# Tuning a nanobody against a ketopantoate reductase domain protein

The target is a ketopantoate reductase C-terminal domain-containing protein from Burkholderiales, possibly a single domain of it: MLDAAGLPTTASEDIRRDLWVKLLGNACANPLSVLTQASTDRLLDDAHTRAAYAQLMGECLAIGKAAGLAIEIDIATRMAQSRALGTVKTSMLQDLEAGRALELDAILGAPLECAARLGVEAPLMRTVLALARLRATPAG

The binder is a nanobody of 113 residues, starting as: QVQLQESGGGLVQAGGSLRLSCAASGNIDSSDAMGWYRQAPGKEREFVAAINDRGRTLYADSVKGRFTISRDNAKNTVYLQMNSLKPEDTAVYYCASIETFYWGQGTQVTVSS

In silico complex, binder last:
């Protein structure tokens, strides 16, 4: 509905959705890959790490919904598509990310900050992110 | 709202060629990589080819040397040139934005022997 002054643009909502969907992929796969040194296809073929991956996706989607994002992603479908990309996606996505510095705390910590503010439980995400941060930090 | 629309599918004899197109409309993220996937009856959807915003390409081993992906960023269109087609290339071919998870409706490619 157009109220008084102006028209909200679908571009703003689309941009927020696109950013969260990209974050969803990175926030689930990247910390697990750091901890296991496994490609996405291996993570999704093992029943135990697949369950962890699914729980991380669920936590991230719950945060997005609590933040008001209209995201309609079926977890099983998204995971099957990530599996299909397997080893090829890992190489291509790393090339795309190499030109932009990965800001681990900003990218991986942002969903947890949202969760804390919105009262959304994300215990696995918190644990996995903490472990991945420690592993990624150079040993003193 | 982003929409992806594939075209160019059809029936072709083995050894023939087809060119698929994928037109993107709406506020597509031009920095995202674009890809082609395919799904044969009774099989899972599989990766075929991808191209990033700088023109670097990736191909599944089964199509290397036969298929070529390209994109025209000014037209927001991605192409898949398919040469030396084999009956095992028969599938519904889908265009997708890789990181933002948009999918087209698919176009049927049928390769007869």
């Amino acid at each position: 509905m157009l109220d008084a002054a102006g028209l909200p643009t679908t571009a703003s909502e689309d941009i927020r959705r696109d950013l969260w969907v990209k974050l969803l992929g990175n926030a689930c796969a990247n910390p697990l890959s750091v901890l296991t040194q496994a490609s996405t296809d291996r993570l999704l073929d093992d029943a135990h790490t697949r369950a962890a991956y699914a729980q991380l996706m669920g936590e991230c989607l719950a945060i997005g919904k609590a933040a008001g994002l209209a995201i309609e992603i079926d977890i099983a479908t998204r995971m099957a598509q990530s599996r299909a990309l397997g080893t090829v996606k890992t190489s291509m996505l790393q090339d795309l990310e190499a030109g932009r510095a990965l800001e681990l705390d900003a990218i991986l910590g942002a969903p947890l900050e949202c969760a804390a503010r919105l009262g959304v439980e994300a215990p696995l995400m918190r644990t996995v992110l903490a472990l991945a941060r420690l592993r990624a930090t150079p040993a003193g | 709202q982003v929409q992806l629309q594939e075209s160019g599918g059809g029936l072709v004899q083995a050894g023939g060629s087809l060119r698929l197109s994928c037109a993107a409309s709406g506020n597509i993220d031009s920095s995202d990589a674009m890809g082609w996937y395919r799904q044969a009856p009774g099989k899972e959807r599989e990766f075929v080819a991808a191209i990033n915003d700088r023109g670097r390409t990736l191909y599944a081993d089964s199509v290397k040397g036969r298929f070529t992906i390209s994109r025209d960023n000014a037209k927001n269109t991605v192409y898949l040139q398919m040469n030396s087609l084999k009956p095992e290339d028969t599938a519904v071919y889908y265009c997708a934005s890789i990181e933002t998870f948009y999918w087209g409706q698919g176009t049927q490619v049928t390769v007869s022997s």

Numbering runs sequentially along each chain and follows no antibody scheme. All structures here are computer models, and every effect on binding is predicted from them rather than measured.

The site spans helices and loops. The target offers charged residues such as Asp18, Lys22 and Asp95, polar ones such as Gln81, and the hydrophobic Leu85, Val88 and Met92. The nanobody meets them with its three binding loops (CDR1, CDR2 and CDR3) and parts of its framework. Each round makes one change to the best design so far, called the template.

Round 1. What happens on changing asparagine 27 to lysine, in CDR1? Result: predicted affinity is lower, and the template stays. Asn27 only grazes the target's Asp14 and Asp18. A positive lysine might seem a natural partner for those acids, but the variant cannot be placed reliably, so the contacts offer no explanation.

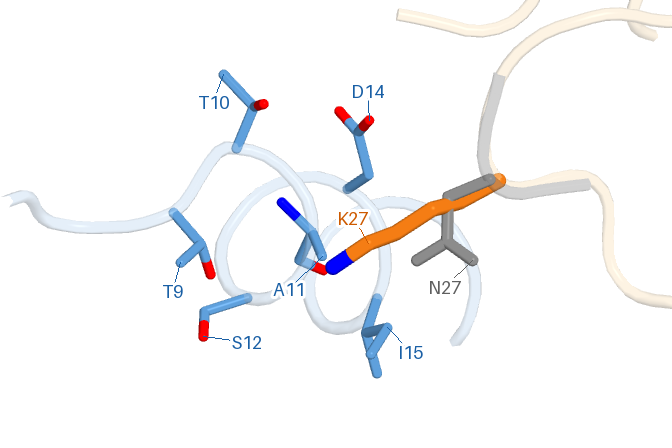
Asparagine 27 to lysine, overlaid on the earlier pose, with the old side chain gray, the new one orange, and target residues including Ser12, Asp14 and Ile15 blue. In every panel, a dashed line is a polar contact in that particular model; the text follows the consensus of the predictions, so the two can differ.

Round 2. How does isoleucine 98 to valine fare in CDR3? Result: it is expected to hurt, so isoleucine remains. Ile98 rests against the target's Leu85. Valine is one carbon smaller and may fit that surface less well, though there is no dependable model of the variant to check.

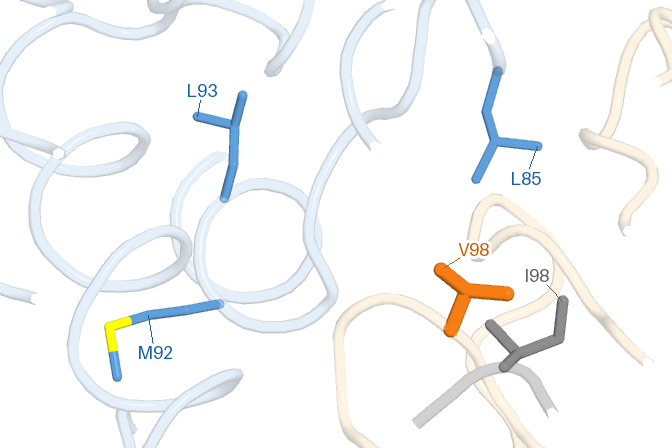
Isoleucine 98 to valine, with the target's Leu85, Met92 and Leu93.

Round 3. What about the next CDR3 position, glutamate 99 to tryptophan? Result: the variant scores below the template and is dropped. Glu99 lies against the target's Lys22, although it also sits near the similarly charged Glu97. The variant's pose is uncertain, but a bulky, neutral ring is plausibly a poorer partner for the lysine.

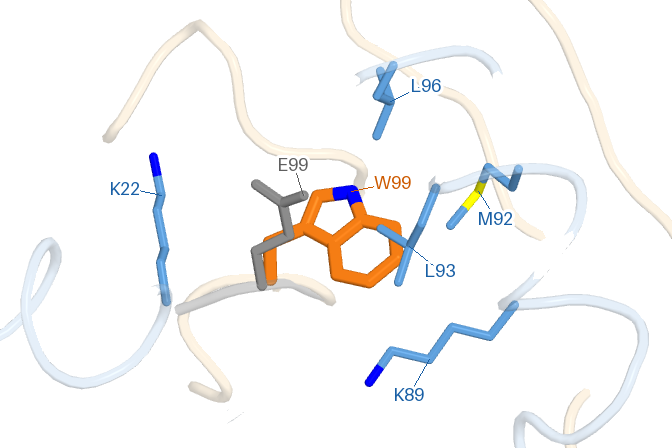
Glutamate 99 to tryptophan, overlaid on the earlier pose beside the target's Lys22, Lys89 and Met92.

Round 4. What does phenylalanine 101 to valine do, also in CDR3? Result: it is predicted to bind more tightly and becomes the template. Phe101 leans on the target's Arg78 and Gln81, whereas Val101 meets Val21, Gln81 and Leu85. Elsewhere, the binder's Glu99 gains a salt bridge to Lys22, and its Trp103 reaches Leu85 as Ile98 lets go of it. The smaller side chain may let the whole loop settle more comfortably.

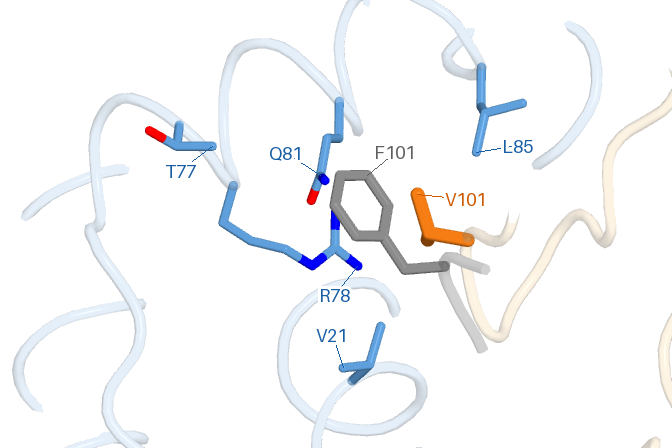
Phenylalanine 101 to valine, among the target's Val21, Arg78, Gln81 and Leu85.

Round 5. With Val101 in place, what comes of arginine 56 to glutamine in CDR2? Result: a predicted loss, and arginine stays. Arg56 touches the target's Asp95 and forms a salt bridge with it. Neutral glutamine cannot supply that charge pairing, which may matter in this template, but the variant's placement is too uncertain to tell.

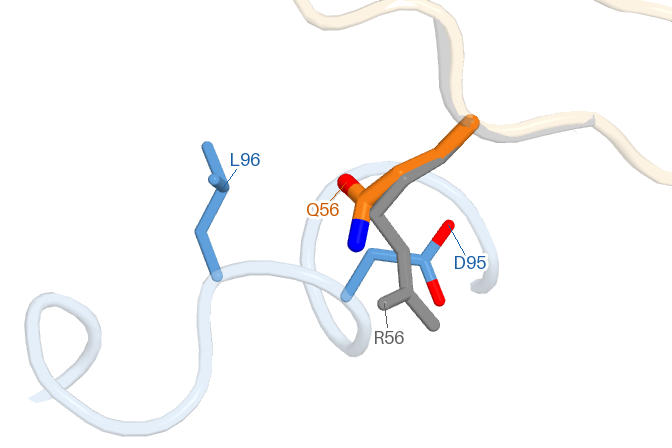
Arginine 56 to glutamine, overlaid on the earlier pose near the target's Asp95 and Leu96.

Round 6. How does CDR3 take glutamate 99 to aspartate? Result: predicted affinity is far lower, so the change is discarded. Glu99 now both presses against the target's Lys22 and pairs with its charge. Aspartate keeps the negative charge on a shorter side chain, which suggests that reach matters, although no trustworthy pose confirms it.

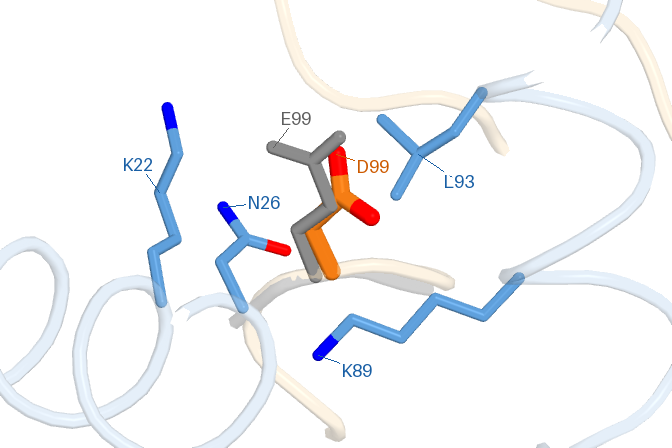
Glutamate 99 to aspartate, overlaid on the earlier pose with the target's Lys22, Asn26 and Lys89.

Round 7. What follows from leucine 58 to glutamine in CDR2? Result: a large predicted gain, making this the new template. Leu58 by now only brushes the target's Val88 and Ser91. Gln58 lies along Val88 and Lys89, and hydrogen bonds to the Lys89 backbone and to Gln94. An amide can both donate and accept hydrogen bonds, which probably suits this partly polar surface.

The nanobody also shifts. Its framework Tyr37 gains a hydrogen bond to the backbone of the target's Leu85, while its Arg56 moves from the target's Asp95 to Arg100. The binder's Asn52 and Val101 lose touch with Met92 and Leu85, respectively.

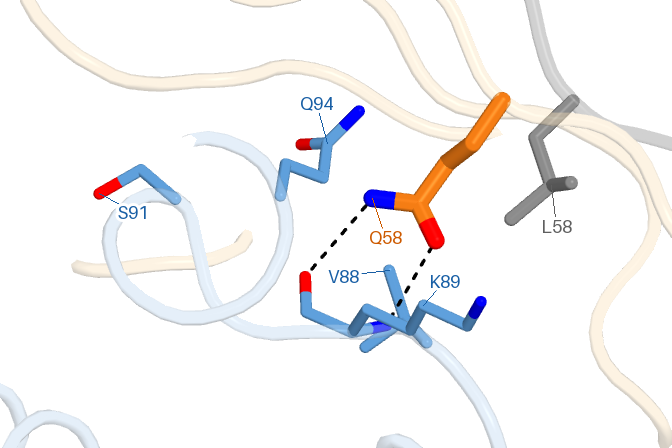
Leucine 58 to glutamine, with the target's Val88, Lys89, Ser91 and Gln94.

Round 8. On a template carrying Gln58 and Val101, what does arginine 56 to methionine do? Result: it scores about level, and the template is kept. Arg56 now sits against the target's Arg100, positive beside positive. Met56 avoids that pairing and touches Gln94 instead. However, the binder's Arg54 then approaches Arg100 while gaining a salt bridge to Asp95, so the benefits and costs may cancel.

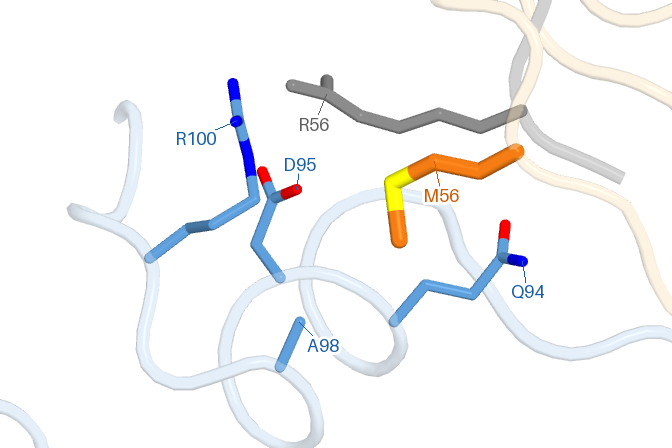
Arginine 56 to methionine, near the target's Gln94, Asp95 and Arg100.

Round 9. What is the effect of isoleucine 98 to phenylalanine in CDR3? Result: the variant is predicted to bind more weakly and is set aside. In this template Ile98 again touches the target's Leu85, and Phe98 reaches both Leu85 and Val88. CDR1 also gains contacts with Asp18 and Lys22, though it leaves Ile15. Yet the binder's Glu99 loses its salt bridge to Lys22, and Thr100 comes off Asp18. The ring seems to add local contact at its neighbors' expense.

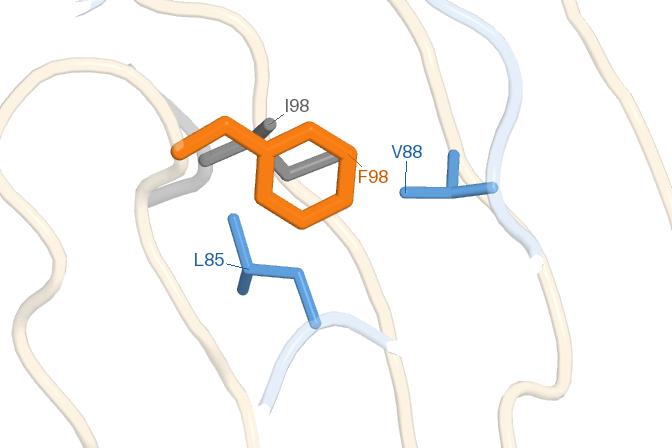
Isoleucine 98 to phenylalanine, beside the target's Leu85 and Val88.

Round 10. And glutamate 99 to isoleucine, in the same loop? Result: this is expected to hurt, and glutamate is retained. Ile99 still touches the target's Lys22, adds Asn26 and makes a backbone hydrogen bond to Arg78, but it cannot form the salt bridge. Amid other rearrangements, the binder's Thr100 leaves Asp18 and Tyr102 loses its hydrogen bond there. Together with tryptophan and aspartate, this suggests that position 99 needs both glutamate's charge and its length.

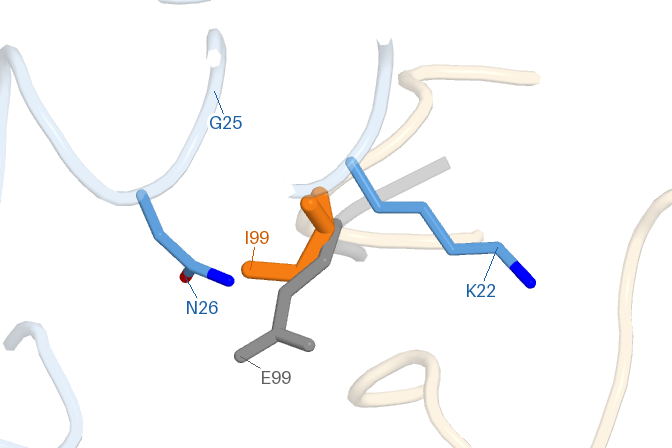
Glutamate 99 to isoleucine, with the target's Lys22, Gly25 and Asn26.

Round 11. How does glutamine 58 to tyrosine fare in CDR2? Result: it scores far below the template, which stands. Tyr58 rests on the target's Leu85, giving up glutamine's hydrogen bonds to Lys89 and Gln94. The nanobody shifts and finds contacts with Asp14, Arg17 and Ala84, but its Tyr37 loses hold of Leu85. A large, rigid ring probably cannot reproduce the amide's bonding geometry.

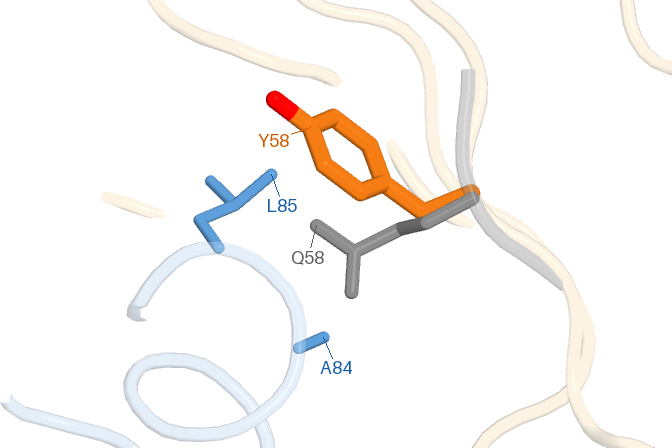
Glutamine 58 to tyrosine, with the old binder overlaid on the new pose near the target's Ala84 and Leu85.

Round 12. What about glutamine 58 to lysine? Result: a large predicted loss, so glutamine stays. Lys58 trades the template's hydrogen bonds for one to the target's Ser91 and a salt bridge with Asp95. The pose moves, with CDR3 gaining backbone hydrogen bonds to Arg78 while its Ile98 leaves Leu85. The new salt bridge apparently cannot make up for the arrangement that glutamine supports.

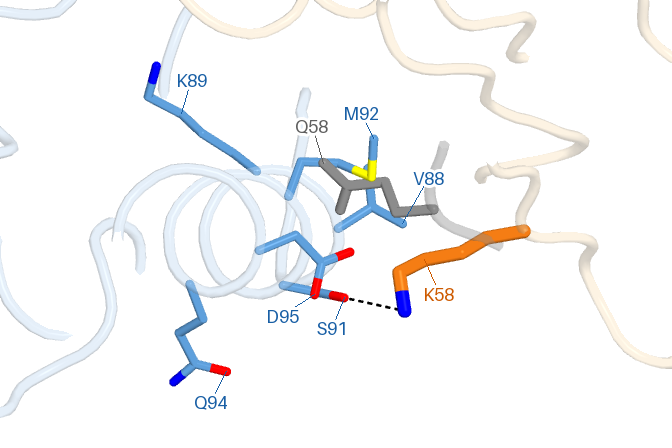
Glutamine 58 to lysine, among the target's Lys89, Ser91, Gln94 and Asp95.

Round 13. What happens with aspartate 29 to leucine in CDR1? Result: predicted affinity is essentially unchanged, and the change is not carried forward. Asp29 forms a salt bridge with the target's Lys22, whereas Leu29 finds no lasting partner. Compensation may come from the binder's Ser31, which gains a backbone hydrogen bond to Lys22, and its Arg54, which pairs with Asp95.

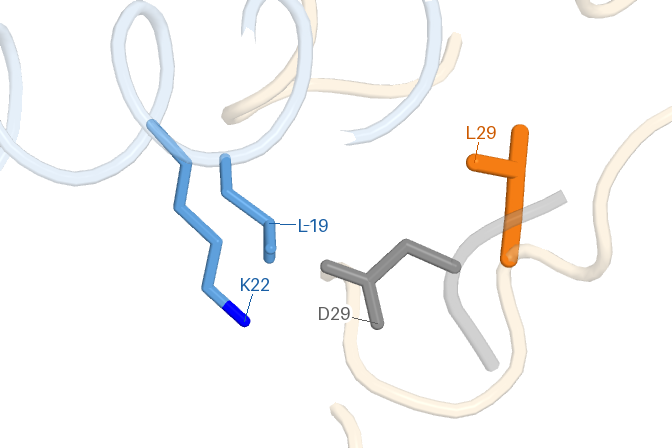
Aspartate 29 to leucine, near the target's Leu19 and Lys22.

Round 14. How does CDR2 respond to alanine 50 to valine? Result: the variant is predicted to bind far more weakly, and alanine remains. Ala50 scarcely reaches the target's Val88, while Val50 sits against it. But the binder's Gln58 loses its hydrogen bond to Gln94, and its Asn27 comes away from Ile15. The extra bulk may prop the surfaces apart enough to disturb more valuable contacts.

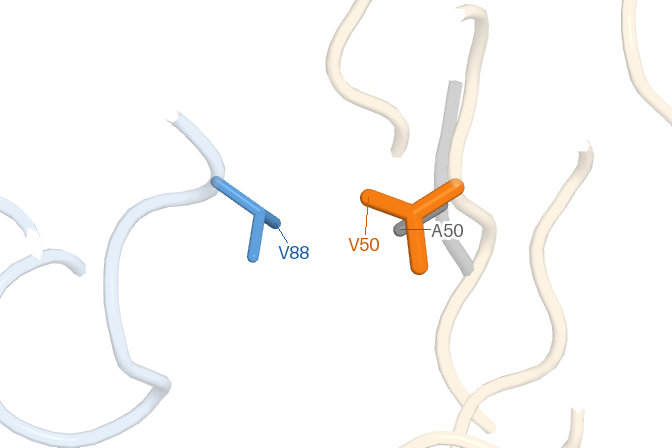
Alanine 50 to valine, beside the target's Val88.

Round 15. What does serine 31 to asparagine do in CDR1? Result: there is no clear predicted gain or loss, so serine is kept. Ser31 hydrogen bonds to the target's Lys22, which Asn31 only skims. That bond may add little because the binder's Asp29 and Glu99 already engage the same lysine.

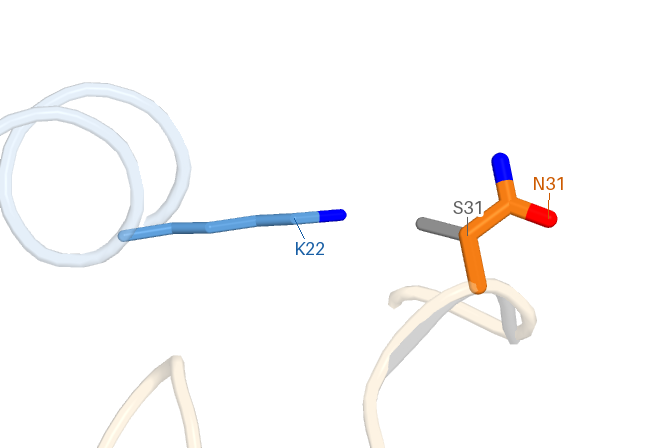
Serine 31 to asparagine, next to the target's Lys22.

The best design overall comes from round 7 and combines phenylalanine 101 to valine with leucine 58 to glutamine. It is predicted to bind far more tightly than the start, and its interface is modelled with confidence.

Its sequence is: QVQLQESGGGLVQAGGSLRLSCAASGNIDSSDAMGWYRQAPGKEREFVAAINDRGRTQYADSVKGRFTISRDNAKNTVYLQMNSLKPEDTAVYYCASIETVYWGQGTQVTVSS

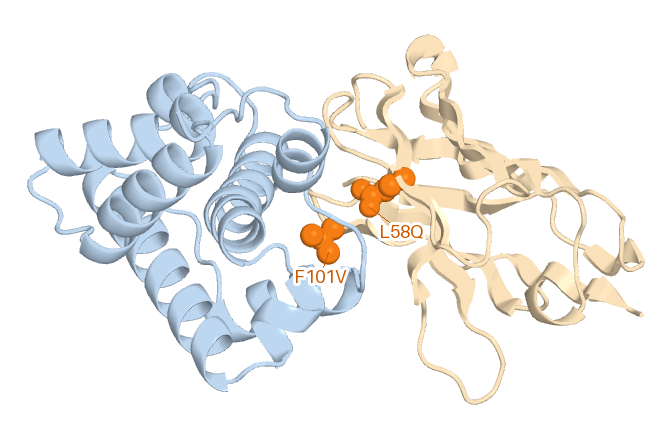
The whole final complex, with the target pale blue, the binder pale orange, and the changed side chains, Gln58 and Val101, as orange spheres.

So what does this target want from a binder? Above all, the predictions favor glutamine at binder position 58, where it can lie along the target's Val88 and Lys89 and hydrogen bond to the Lys89 backbone and Gln94. Leucine, tyrosine and lysine all score far below it. At position 50, small alanine is strongly preferred to valine.

In CDR3, the predictions favor a medium-sized hydrophobic isoleucine at 98 against the target's Leu85, a long, acidic glutamate at 99 for Lys22, and a compact valine at 101 against Gln81. The binder's Thr100 and Tyr102 hold Asp18, while its framework Tyr37, Phe47 and Trp103 cover the patch formed by Ala84, Leu85 and Val88, though these positions go untested. Binder positions 29, 31 and 56 look more forgiving in the final pose, each tolerating the one replacement tried on that template.

The models argue against shortening or neutralizing Glu99, shrinking or enlarging Ile98, adding bulk at 50 and placing lysine at 27. They also caution against any new contact that comes at the cost of Gln58's hydrogen bonds or the salt bridge from Glu99 to the target's Lys22.